User: A leucine on one of the target's helices lies among several side chains of this nanobody. The target is the glycine cleavage system H protein from Lentisphaerota.

Target sequence: MKRYTKEHEWVEIKGTEAYIGVTAFAAKELGDITFVEMQPEGTDLIIGDVLGTIESVKAASDVYSPISGTVAAINTDLEEEPGIINNSPEEKGWVCKLDNIDLVELDELMTKEQYDKYLKETSTPSKK

Starting nanobody: EVQLVESGGGLVQPGGSLRLSCAASGRTSSINVMAWFRQAPGQEREFVAGILLRYDVPLYADSVRGRFTNSRDNSKNTLYLQMNSLRAEDTAVYYCAALESSRLPRDLLASDFDYWGQGTLVTVSS

The two are predicted to dock like this:
């Protein structure tokens, strides 16, 4: 089960941990990812805190935490191969996982269907 | 207040199967996790399996993964544990437990859970 933000982050609960990454849309908009830096293990975060930064050939972008929790691990594969985010953004391209999460916070996030609708509405030119 | 009542324990041969039930009653809407723990003589209660009720996320201890399966009957507030390929080391009293907090502990320890059933004995012996 995944939940999504308007800032193009996703979160997925696996066991008692939450995996976090950027959406396929965000990865496409950023272009080739060249550098990733996340808050270190043990960092306590609340909703909206900067979880880290992703840099591409086109831009640098902050990644915001979709939920509160403590950084349990970062995806160290991204140190050697940040392009995993481009090739597998919503699976192998996770950037961070959190523990000590609060399940109620996911109620405020978008489902996949709601996120897809949000993307269509924000990318479709207004007529009449 | 939440009440939990387990059933389905019994004597079974190695390789056999049992299905445990945990019926929950009372203020069950406040529960975020339902789980099974087990306790063998001289041991502490250990986590076996559970479910995050808000999102139906299953949880399993490594020792039972692939052999035990959680399921839930939403209409009856009942958690089931299907136990297959039972082994002598699965012999224990099995307890149903519930956690009210929506904040998940890193490890699911018995001390984190708020409500407990009285247990049902499972004996795996030839």
């Amino acid at each position: 089960m995944k939940r999504y933000t308007k800032e193009h982050e996703w979160v997925e609960i696996k066991g008692t941990e939450a995996y976090i990454g950027v959406t396929a849309f965000a990865a496409k908009e950023l272009g080739d990812i060249t550098f990733v830096e996340m808050q270190p293990e043990g960092t306590d975060l609340i909703i909206g805190d900067v979880l880290g930064t992703i840099e591409s050939v086109k831009a640098a972008s902050d990644v915001y935490s979709p939920i509160s929790g403590t950084v349990a691990a970062i995806n160290t594969d991204l140190e050697e191969e940040p392009g995993i985010i481009n090739n597998s953004p919503e699976e192998k391209g996770w950037v961070c996982k959190l523990d000590n999460i609060d399940l109620v916070e996911l109620d405020e996030l978008m489902t996949k269907e709601q996120y897809d609708k949000y993307l269509k509405e924000t990318s479709t030119p207004s007529k009449k | 207040e939440v009440q939990l009542v387990e059933s389905g324990g019994g004597l079974v041969q190695p390789g056999g199967s049992l299905r445990l039930s945990c019926a929950a009653s009372g203020r069950t809407s406040s529960i975020n996790v339902m789980a099974w723990f087990r306790q063998a003589p001289g041991q502490e209660r250990e986590f076996v399996a559970g479910i995050l009720l808000r999102y139906d996320v299953p949880l399993y201890a490594d020792s039972v993964r692939g052999r035990f399966t959680n399921s839930r009957d939403n209409s009856k507030n009942t958690l089931y544990l299907q136990m297959n390929s039972l082994r002598a080391e699965d012999t224990a009293v099995y307890y149903c437990a519930a956690l009210e907090s929506s904040r998940l502990p890193r490890d699911l320890l018995a001390s984190d859970f708020d409500y407990w059933g009285q247990g049902t004995l499972v004996t795996v012996s030839s």

How do the two meet?

Expert: That leucine is the target's Leu103, contacted by both CDR2 and CDR3. CDR2 also reaches the target's Ile13 and Asp107, while CDR3 runs along its Asp99 to Asp102 and meets Thr16. All structures and outcomes here are computed, not measured. Residues are numbered sequentially along each chain, without an antibody scheme.

User: Does changing the binder's leucine 52 to asparagine and arginine 54 to phenylalanine improve affinity?

Expert: No, predicted affinity is far poorer. Both CDR2 residues originally rest on the target's Leu103, and Arg54 also touches its Val104 and forms a salt bridge with Asp107. The mutant has no reliable pose, so neither substitution can be singled out.

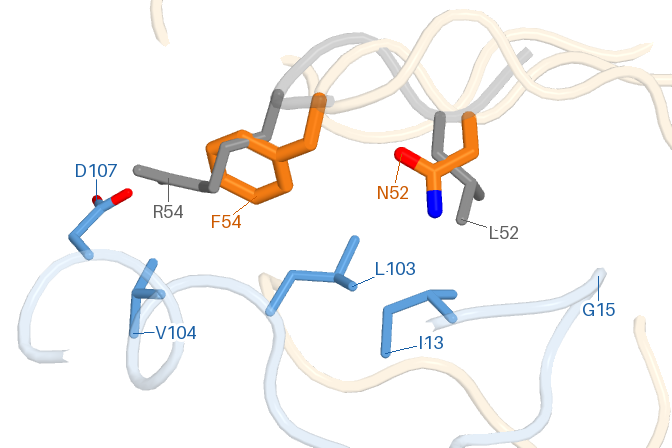
Leucine 52 to asparagine and arginine 54 to phenylalanine near the target's Leu103 and Asp107, with old side chains gray, new ones orange and target residues blue. Dashes in these pictures mark polar contacts in a single prediction; only those that persist from model to model count as bonds in the text.

User: Is binding lost with leucine 52 to valine plus tyrosine 55 to leucine?

Expert: No, it is predicted to strengthen, and this mutant becomes the current lead. Val52 keeps the contact with the target's Leu103. Leu55 gives up the tyrosine's hydrogen bonds to the target's Leu103 and Asp107 and lies against Met1, Arg3 and Leu106. A compact hydrophobic residue may suit that patch, though the two substitutions share the credit.

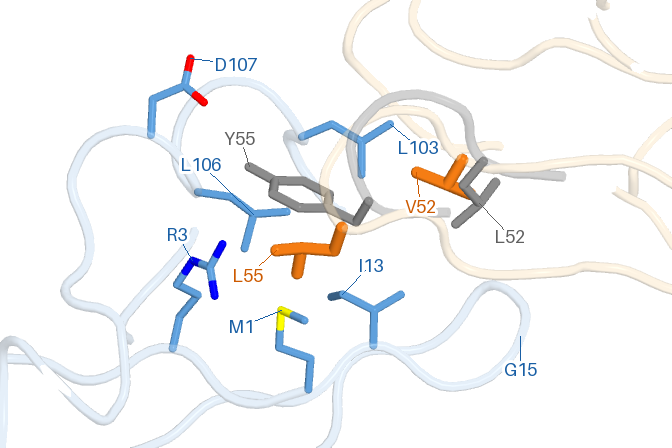
Leucine 52 to valine and tyrosine 55 to leucine, with the target's Met1, Arg3, Leu103 and Leu106.

User: Is proline 105 to leucine, in CDR3, harmful or helpful?

Expert: Very harmful, by prediction. Either residue only grazes the target's Thr16 and Asn100, so contacts don't explain it. Proline restricts the backbone and may hold the loop in shape.

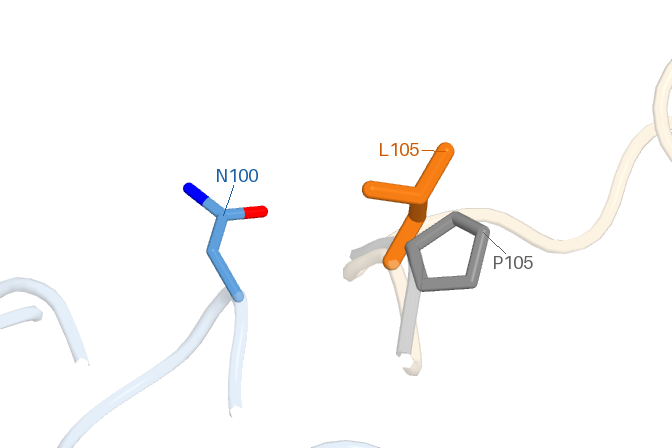
Proline 105 to leucine beside the target's Asn100.

User: If arginine 54 to histidine were the only difference from the current lead, would binding stay the same?

Expert: No, it is expected to decrease. Histidine hydrogen-bonds to the target's Asp107 and Leu103 backbone, but loses the Asp107 salt bridge and the Val104 contact. Meanwhile the target's Asp102 trades a hydrogen bond with the binder's Ser102 for a salt bridge with its Arg103. The ring may fit this helix poorly.

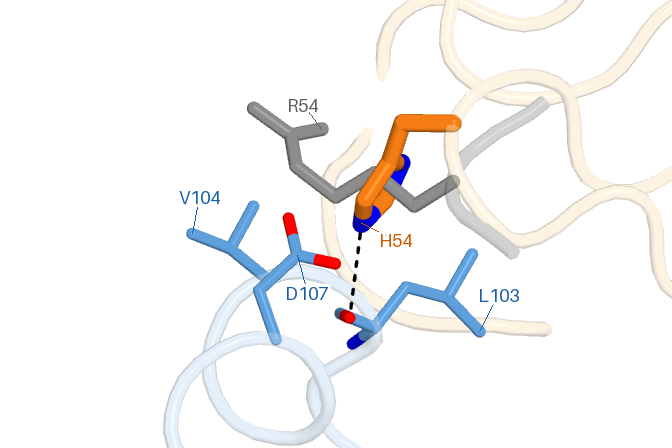
Arginine 54 to histidine near the target's Leu103, Val104 and Asp107, with the old binder laid onto the new pose.

User: Does valine 57 to tyrosine give better affinity?

Expert: Yes, modelled affinity is better, and Tyr57 joins the current lead. Valine touches only the target's Ile13. Tyrosine keeps that contact, extends to Gly15 and hydrogen-bonds to its backbone, which a glycine leaves accessible. The binder's Arg103 also gains a salt bridge with the target's Asp102, so some benefit may be indirect.

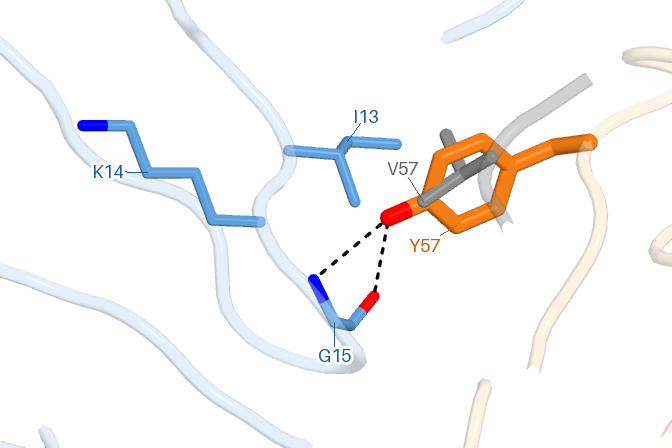
Valine 57 to tyrosine beside the target's Ile13, Lys14 and Gly15.

User: Is binding lost with leucine 59 to valine?

Expert: Yes, predicted binding declines sharply. This CDR2 leucine sits against the target's Gly15, which the shorter valine hardly reaches. With no target side chain to meet it halfway, the binder probably has to supply the length.

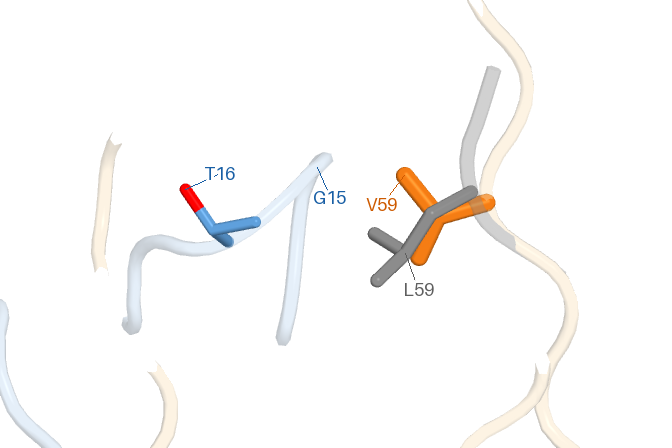
Leucine 59 to valine near the target's Gly15 and Thr16.

User: Is arginine 54 to asparagine, together with leucine 104 to tyrosine, harmful or helpful?

Expert: Strongly harmful, the predictions suggest. Asn54 loses the salt bridge and only brushes the target's Asp107. In CDR3, Leu104 nestles among the target's Thr16, Ile101 and Leu103. Tyrosine keeps the backbone hydrogen bond to Ile101 but no longer packs against that residue. Either change could be responsible.

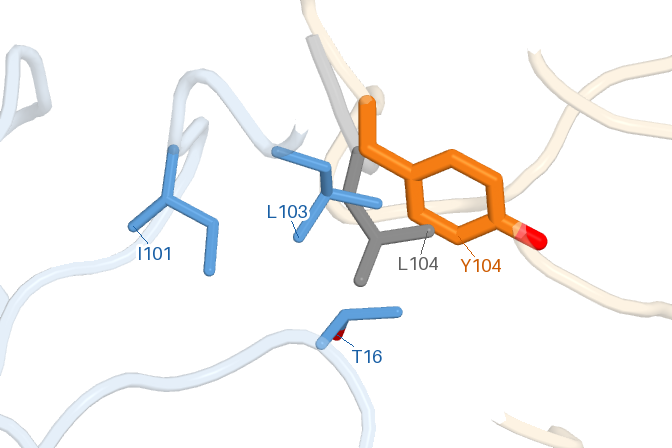
Leucine 104 to tyrosine among the target's Thr16, Ile101 and Leu103.

User: With arginine 103 to valine alone, would binding remain the same?

Expert: No, it is predicted to fall. The binder's Arg103 hydrogen-bonds to the backbone of the target's Asn100 and pairs with Asp102. Valine still touches Asn100 but can make neither polar interaction, which probably accounts for the drop.

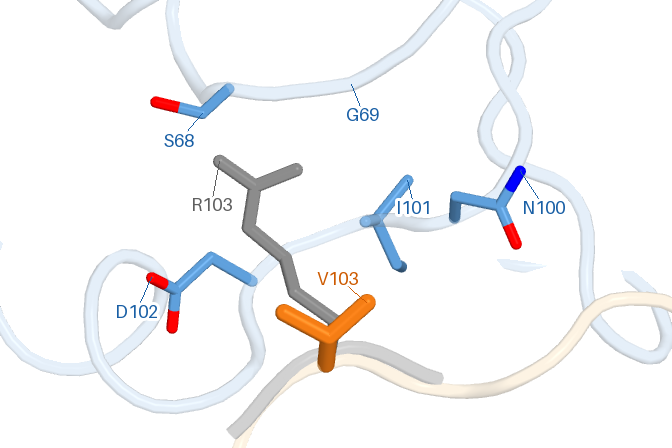
Arginine 103 to valine near the target's Asn100 and Asp102.

User: Does arginine 54 to tyrosine improve on the current lead's affinity?

Expert: No, computed affinity is poorer. Tyrosine loses the contact with the target's Val104 and the salt bridge to Asp107, which it merely skims. As with histidine, a ring seems to settle badly here.

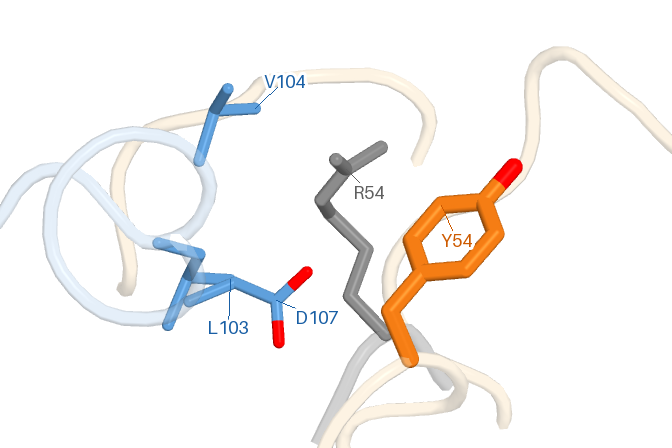
Arginine 54 to tyrosine beside the target's Leu103, Val104 and Asp107.

User: Is binding lost with leucine 108 to threonine?

Expert: Yes, modelled binding drops steeply. This CDR3 leucine covers the target's Thr16, whereas the smaller, more polar threonine makes no lasting contact. CDR2 changes too: Val52 leaves the target's Leu103, and Arg54 comes near the like-charged target Arg3. Leu108 may therefore help seat the whole binder.

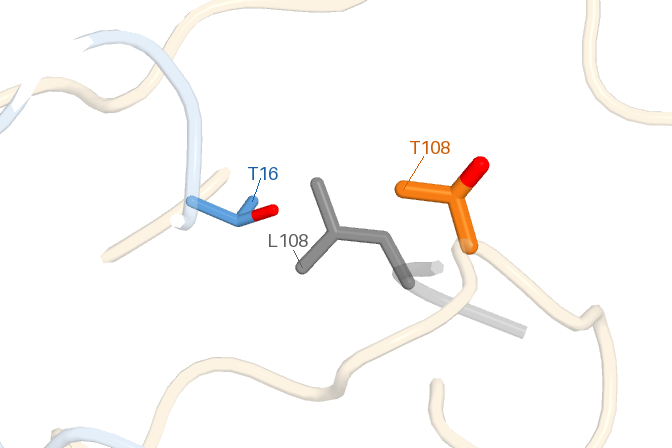
Leucine 108 to threonine beside the target's Thr16.

User: Is arginine 103 to histidine harmful or helpful?

Expert: Markedly harmful, according to the prediction. Histidine touches the target's Asn100 but loses the hydrogen bond to its backbone and the salt bridge with Asp102. Shorter and mostly uncharged, it seems unable to stand in for arginine.

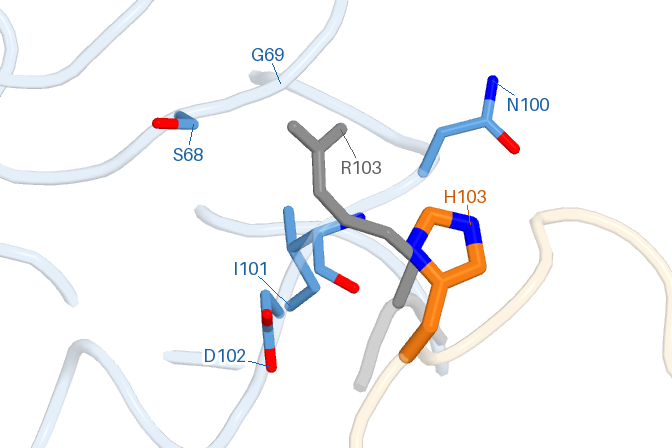
Arginine 103 to histidine near the target's Asn100 and Asp102.

User: If leucine 55 to arginine and arginine 103 to glutamine were the only differences, would binding hold?

Expert: No, it is expected to decrease greatly. No dependable pose emerges. The pair puts a charge where the binder's Leu55 meets the target's Met1, Leu106 and Asp107, and removes the charge facing its Asp102. Their effects can't be separated.

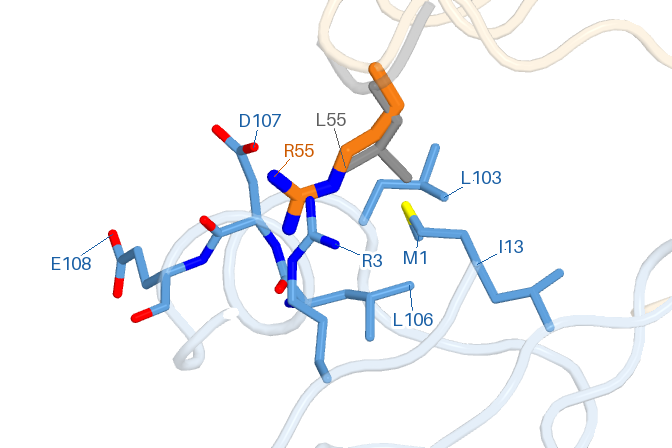
Leucine 55 to arginine near the target's Met1, Arg3, Leu106 and Asp107, with the mutant laid onto the earlier design's pose.

User: Does valine 33 to isoleucine with leucine 55 to proline give better affinity?

Expert: No, predicted affinity is poorer. In CDR1, valine's faint contact with the target's Leu103 disappears. Pro55 keeps the target's Met1 and gains Leu103, but leaves Leu106 and Asp107. The binder's Ser102 also loses its backbone hydrogen bond to that Leu103. Proline may distort CDR2, but it isn't tested alone.

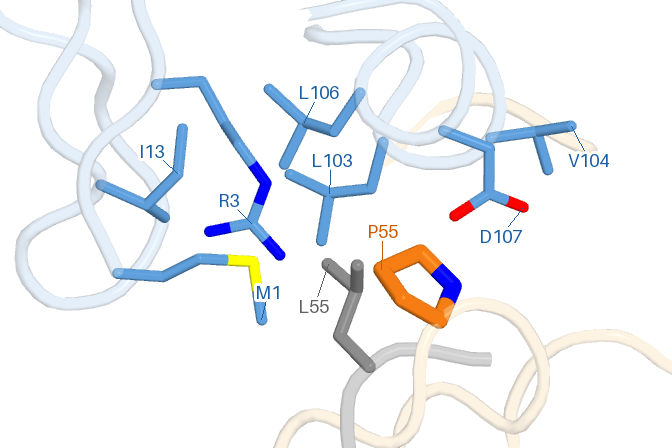
Leucine 55 to proline near the target's Met1, Leu103, Leu106 and Asp107.

User: Is binding lost with arginine 103 to tyrosine?

Expert: Yes, computed binding declines heavily. Tyrosine lies against the target's Asp102 without a salt bridge and lets go of Asn100. Valine, histidine and tyrosine all forfeit arginine's polar interactions, suggesting that reach and positive charge matter here.

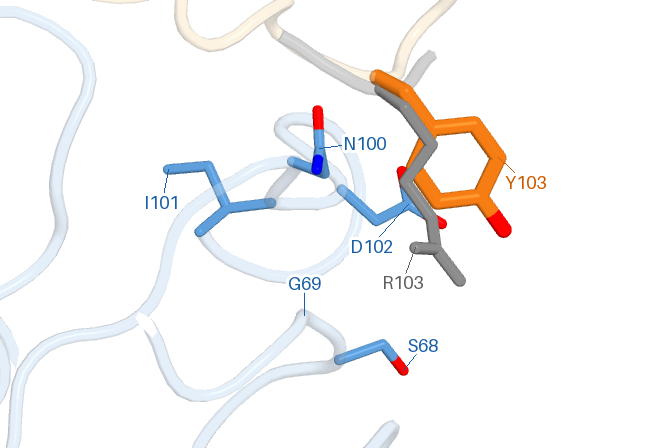
Arginine 103 to tyrosine near the target's Asn100 and Asp102.

User: Is arginine 54 to isoleucine harmful or helpful?

Expert: Helpful, by prediction, and Ile54 enters the current lead. It gives up the target's Val104 and the salt bridge, and simply rests against Asp107. So losing the charge can't alone explain the histidine and tyrosine results. An exposed salt bridge often earns little, and a compact branched side chain may fit better, though the contacts don't settle why.

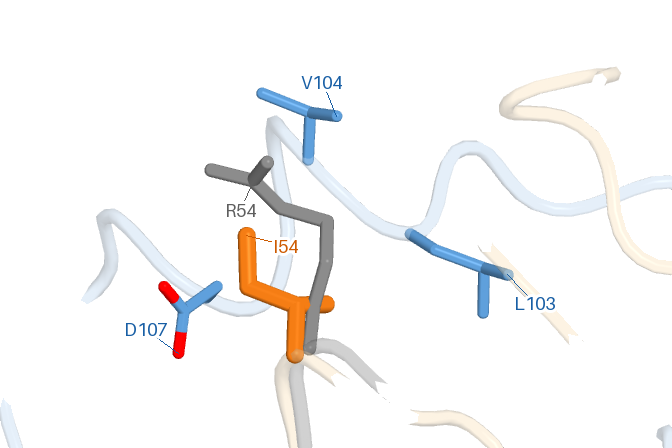
Arginine 54 to isoleucine beside the target's Leu103, Val104 and Asp107.

User: If leucine 104 to arginine were the only difference, would binding be unchanged?

Expert: No, it is predicted to fall drastically. The mutant finds no convincing pose. Leucine occupies the largely nonpolar space among the target's Thr16, Ile101 and Leu103, where burying a charge is probably costly.

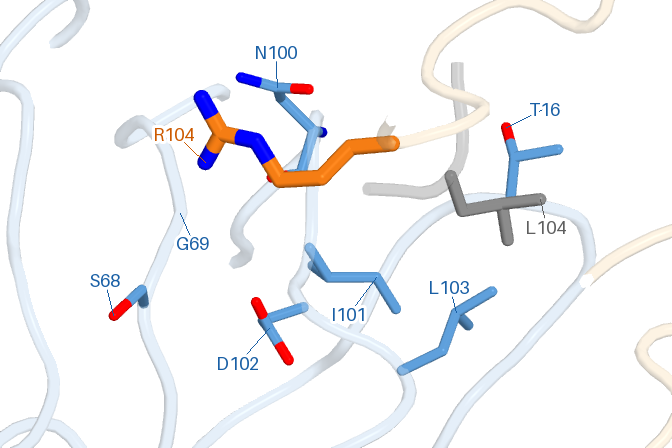
Leucine 104 to arginine near the target's Thr16, Ile101 and Leu103, with the mutant laid onto the earlier design's pose.

User: Does isoleucine 54 to tyrosine plus serine 102 to leucine improve affinity?

Expert: No, modelled affinity is much poorer. Tyr54 touches the target's Val104 instead of Asp107. The binder's Leu102 keeps the backbone hydrogen bond to the target's Leu103 but lacks serine's hydroxyl for bonding to Asp102. Tyr54 already fares poorly alone, so the cost of losing serine is uncertain.

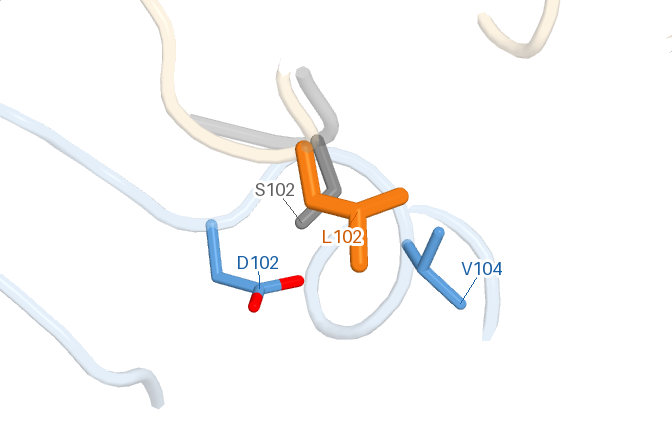
Serine 102 to leucine beside the target's Asp102 and Val104.

User: Is binding lost with leucine 55 to histidine?

Expert: Yes, predicted binding declines severely. Histidine leaves the target's Met1, Leu106 and Asp107 and only grazes Ile13, Lys14 and Gly15. The binder's Val52, Ile54 and Tyr57 lose contacts too, suggesting that this polar ring displaces CDR2 from its patch.

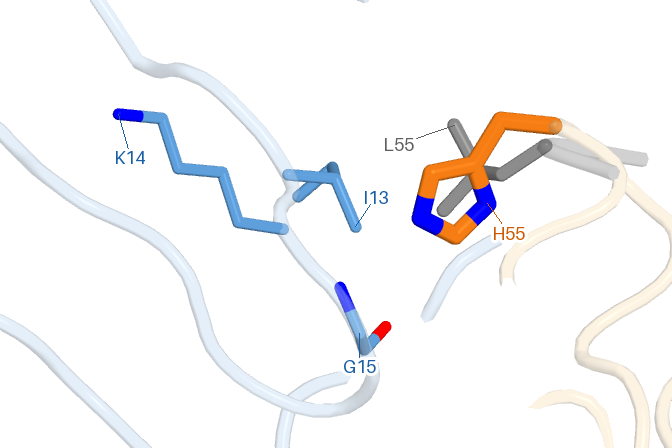
Leucine 55 to histidine near the target's Ile13, Lys14 and Gly15, with the old binder laid onto the new pose.

User: Which design is best overall?

Expert: The one carrying leucine 52 to valine, arginine 54 to isoleucine, tyrosine 55 to leucine and valine 57 to tyrosine, all in CDR2. It is predicted to bind far better than the start, with a confidently modelled interface.

Final nanobody: EVQLVESGGGLVQPGGSLRLSCAASGRTSSINVMAWFRQAPGQEREFVAGIVLILDYPLYADSVRGRFTNSRDNSKNTLYLQMNSLRAEDTAVYYCAALESSRLPRDLLASDFDYWGQGTLVTVSS

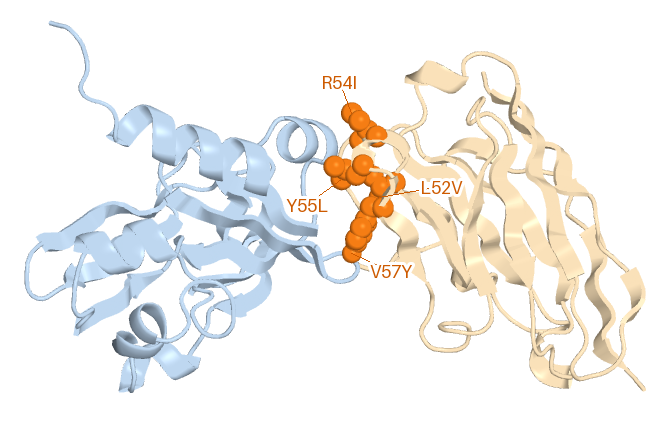
The whole final complex, with the target pale blue, the binder pale orange and side chains that differ from the start as orange spheres.

User: What does this target want from a binder?

Expert: In CDR2, the predictions favor compact aliphatic residues facing the target's Leu103, Asp107, Met1 and Leu106: Val52, Ile54 and Leu55, though Val52 and Leu55 are only introduced together. They also favor the reach of Tyr57 and Leu59 toward the target's Gly15.

In CDR3, they favor the starting residues. The binder's Ser102 and Leu104 pair backbone to backbone with the target's Leu103 and Ile101, Arg103 meets its Asp102, and Leu104 and Leu108 cover its Thr16. Pro105 may shape the loop. The binder's Arg106 pairs with the target's Asp99 but is never varied.

On the binder, the predictions argue against aromatic rings at 54, histidine at 55, shortening 59 or 108, a charge at 104, and giving up Arg103 or Pro105.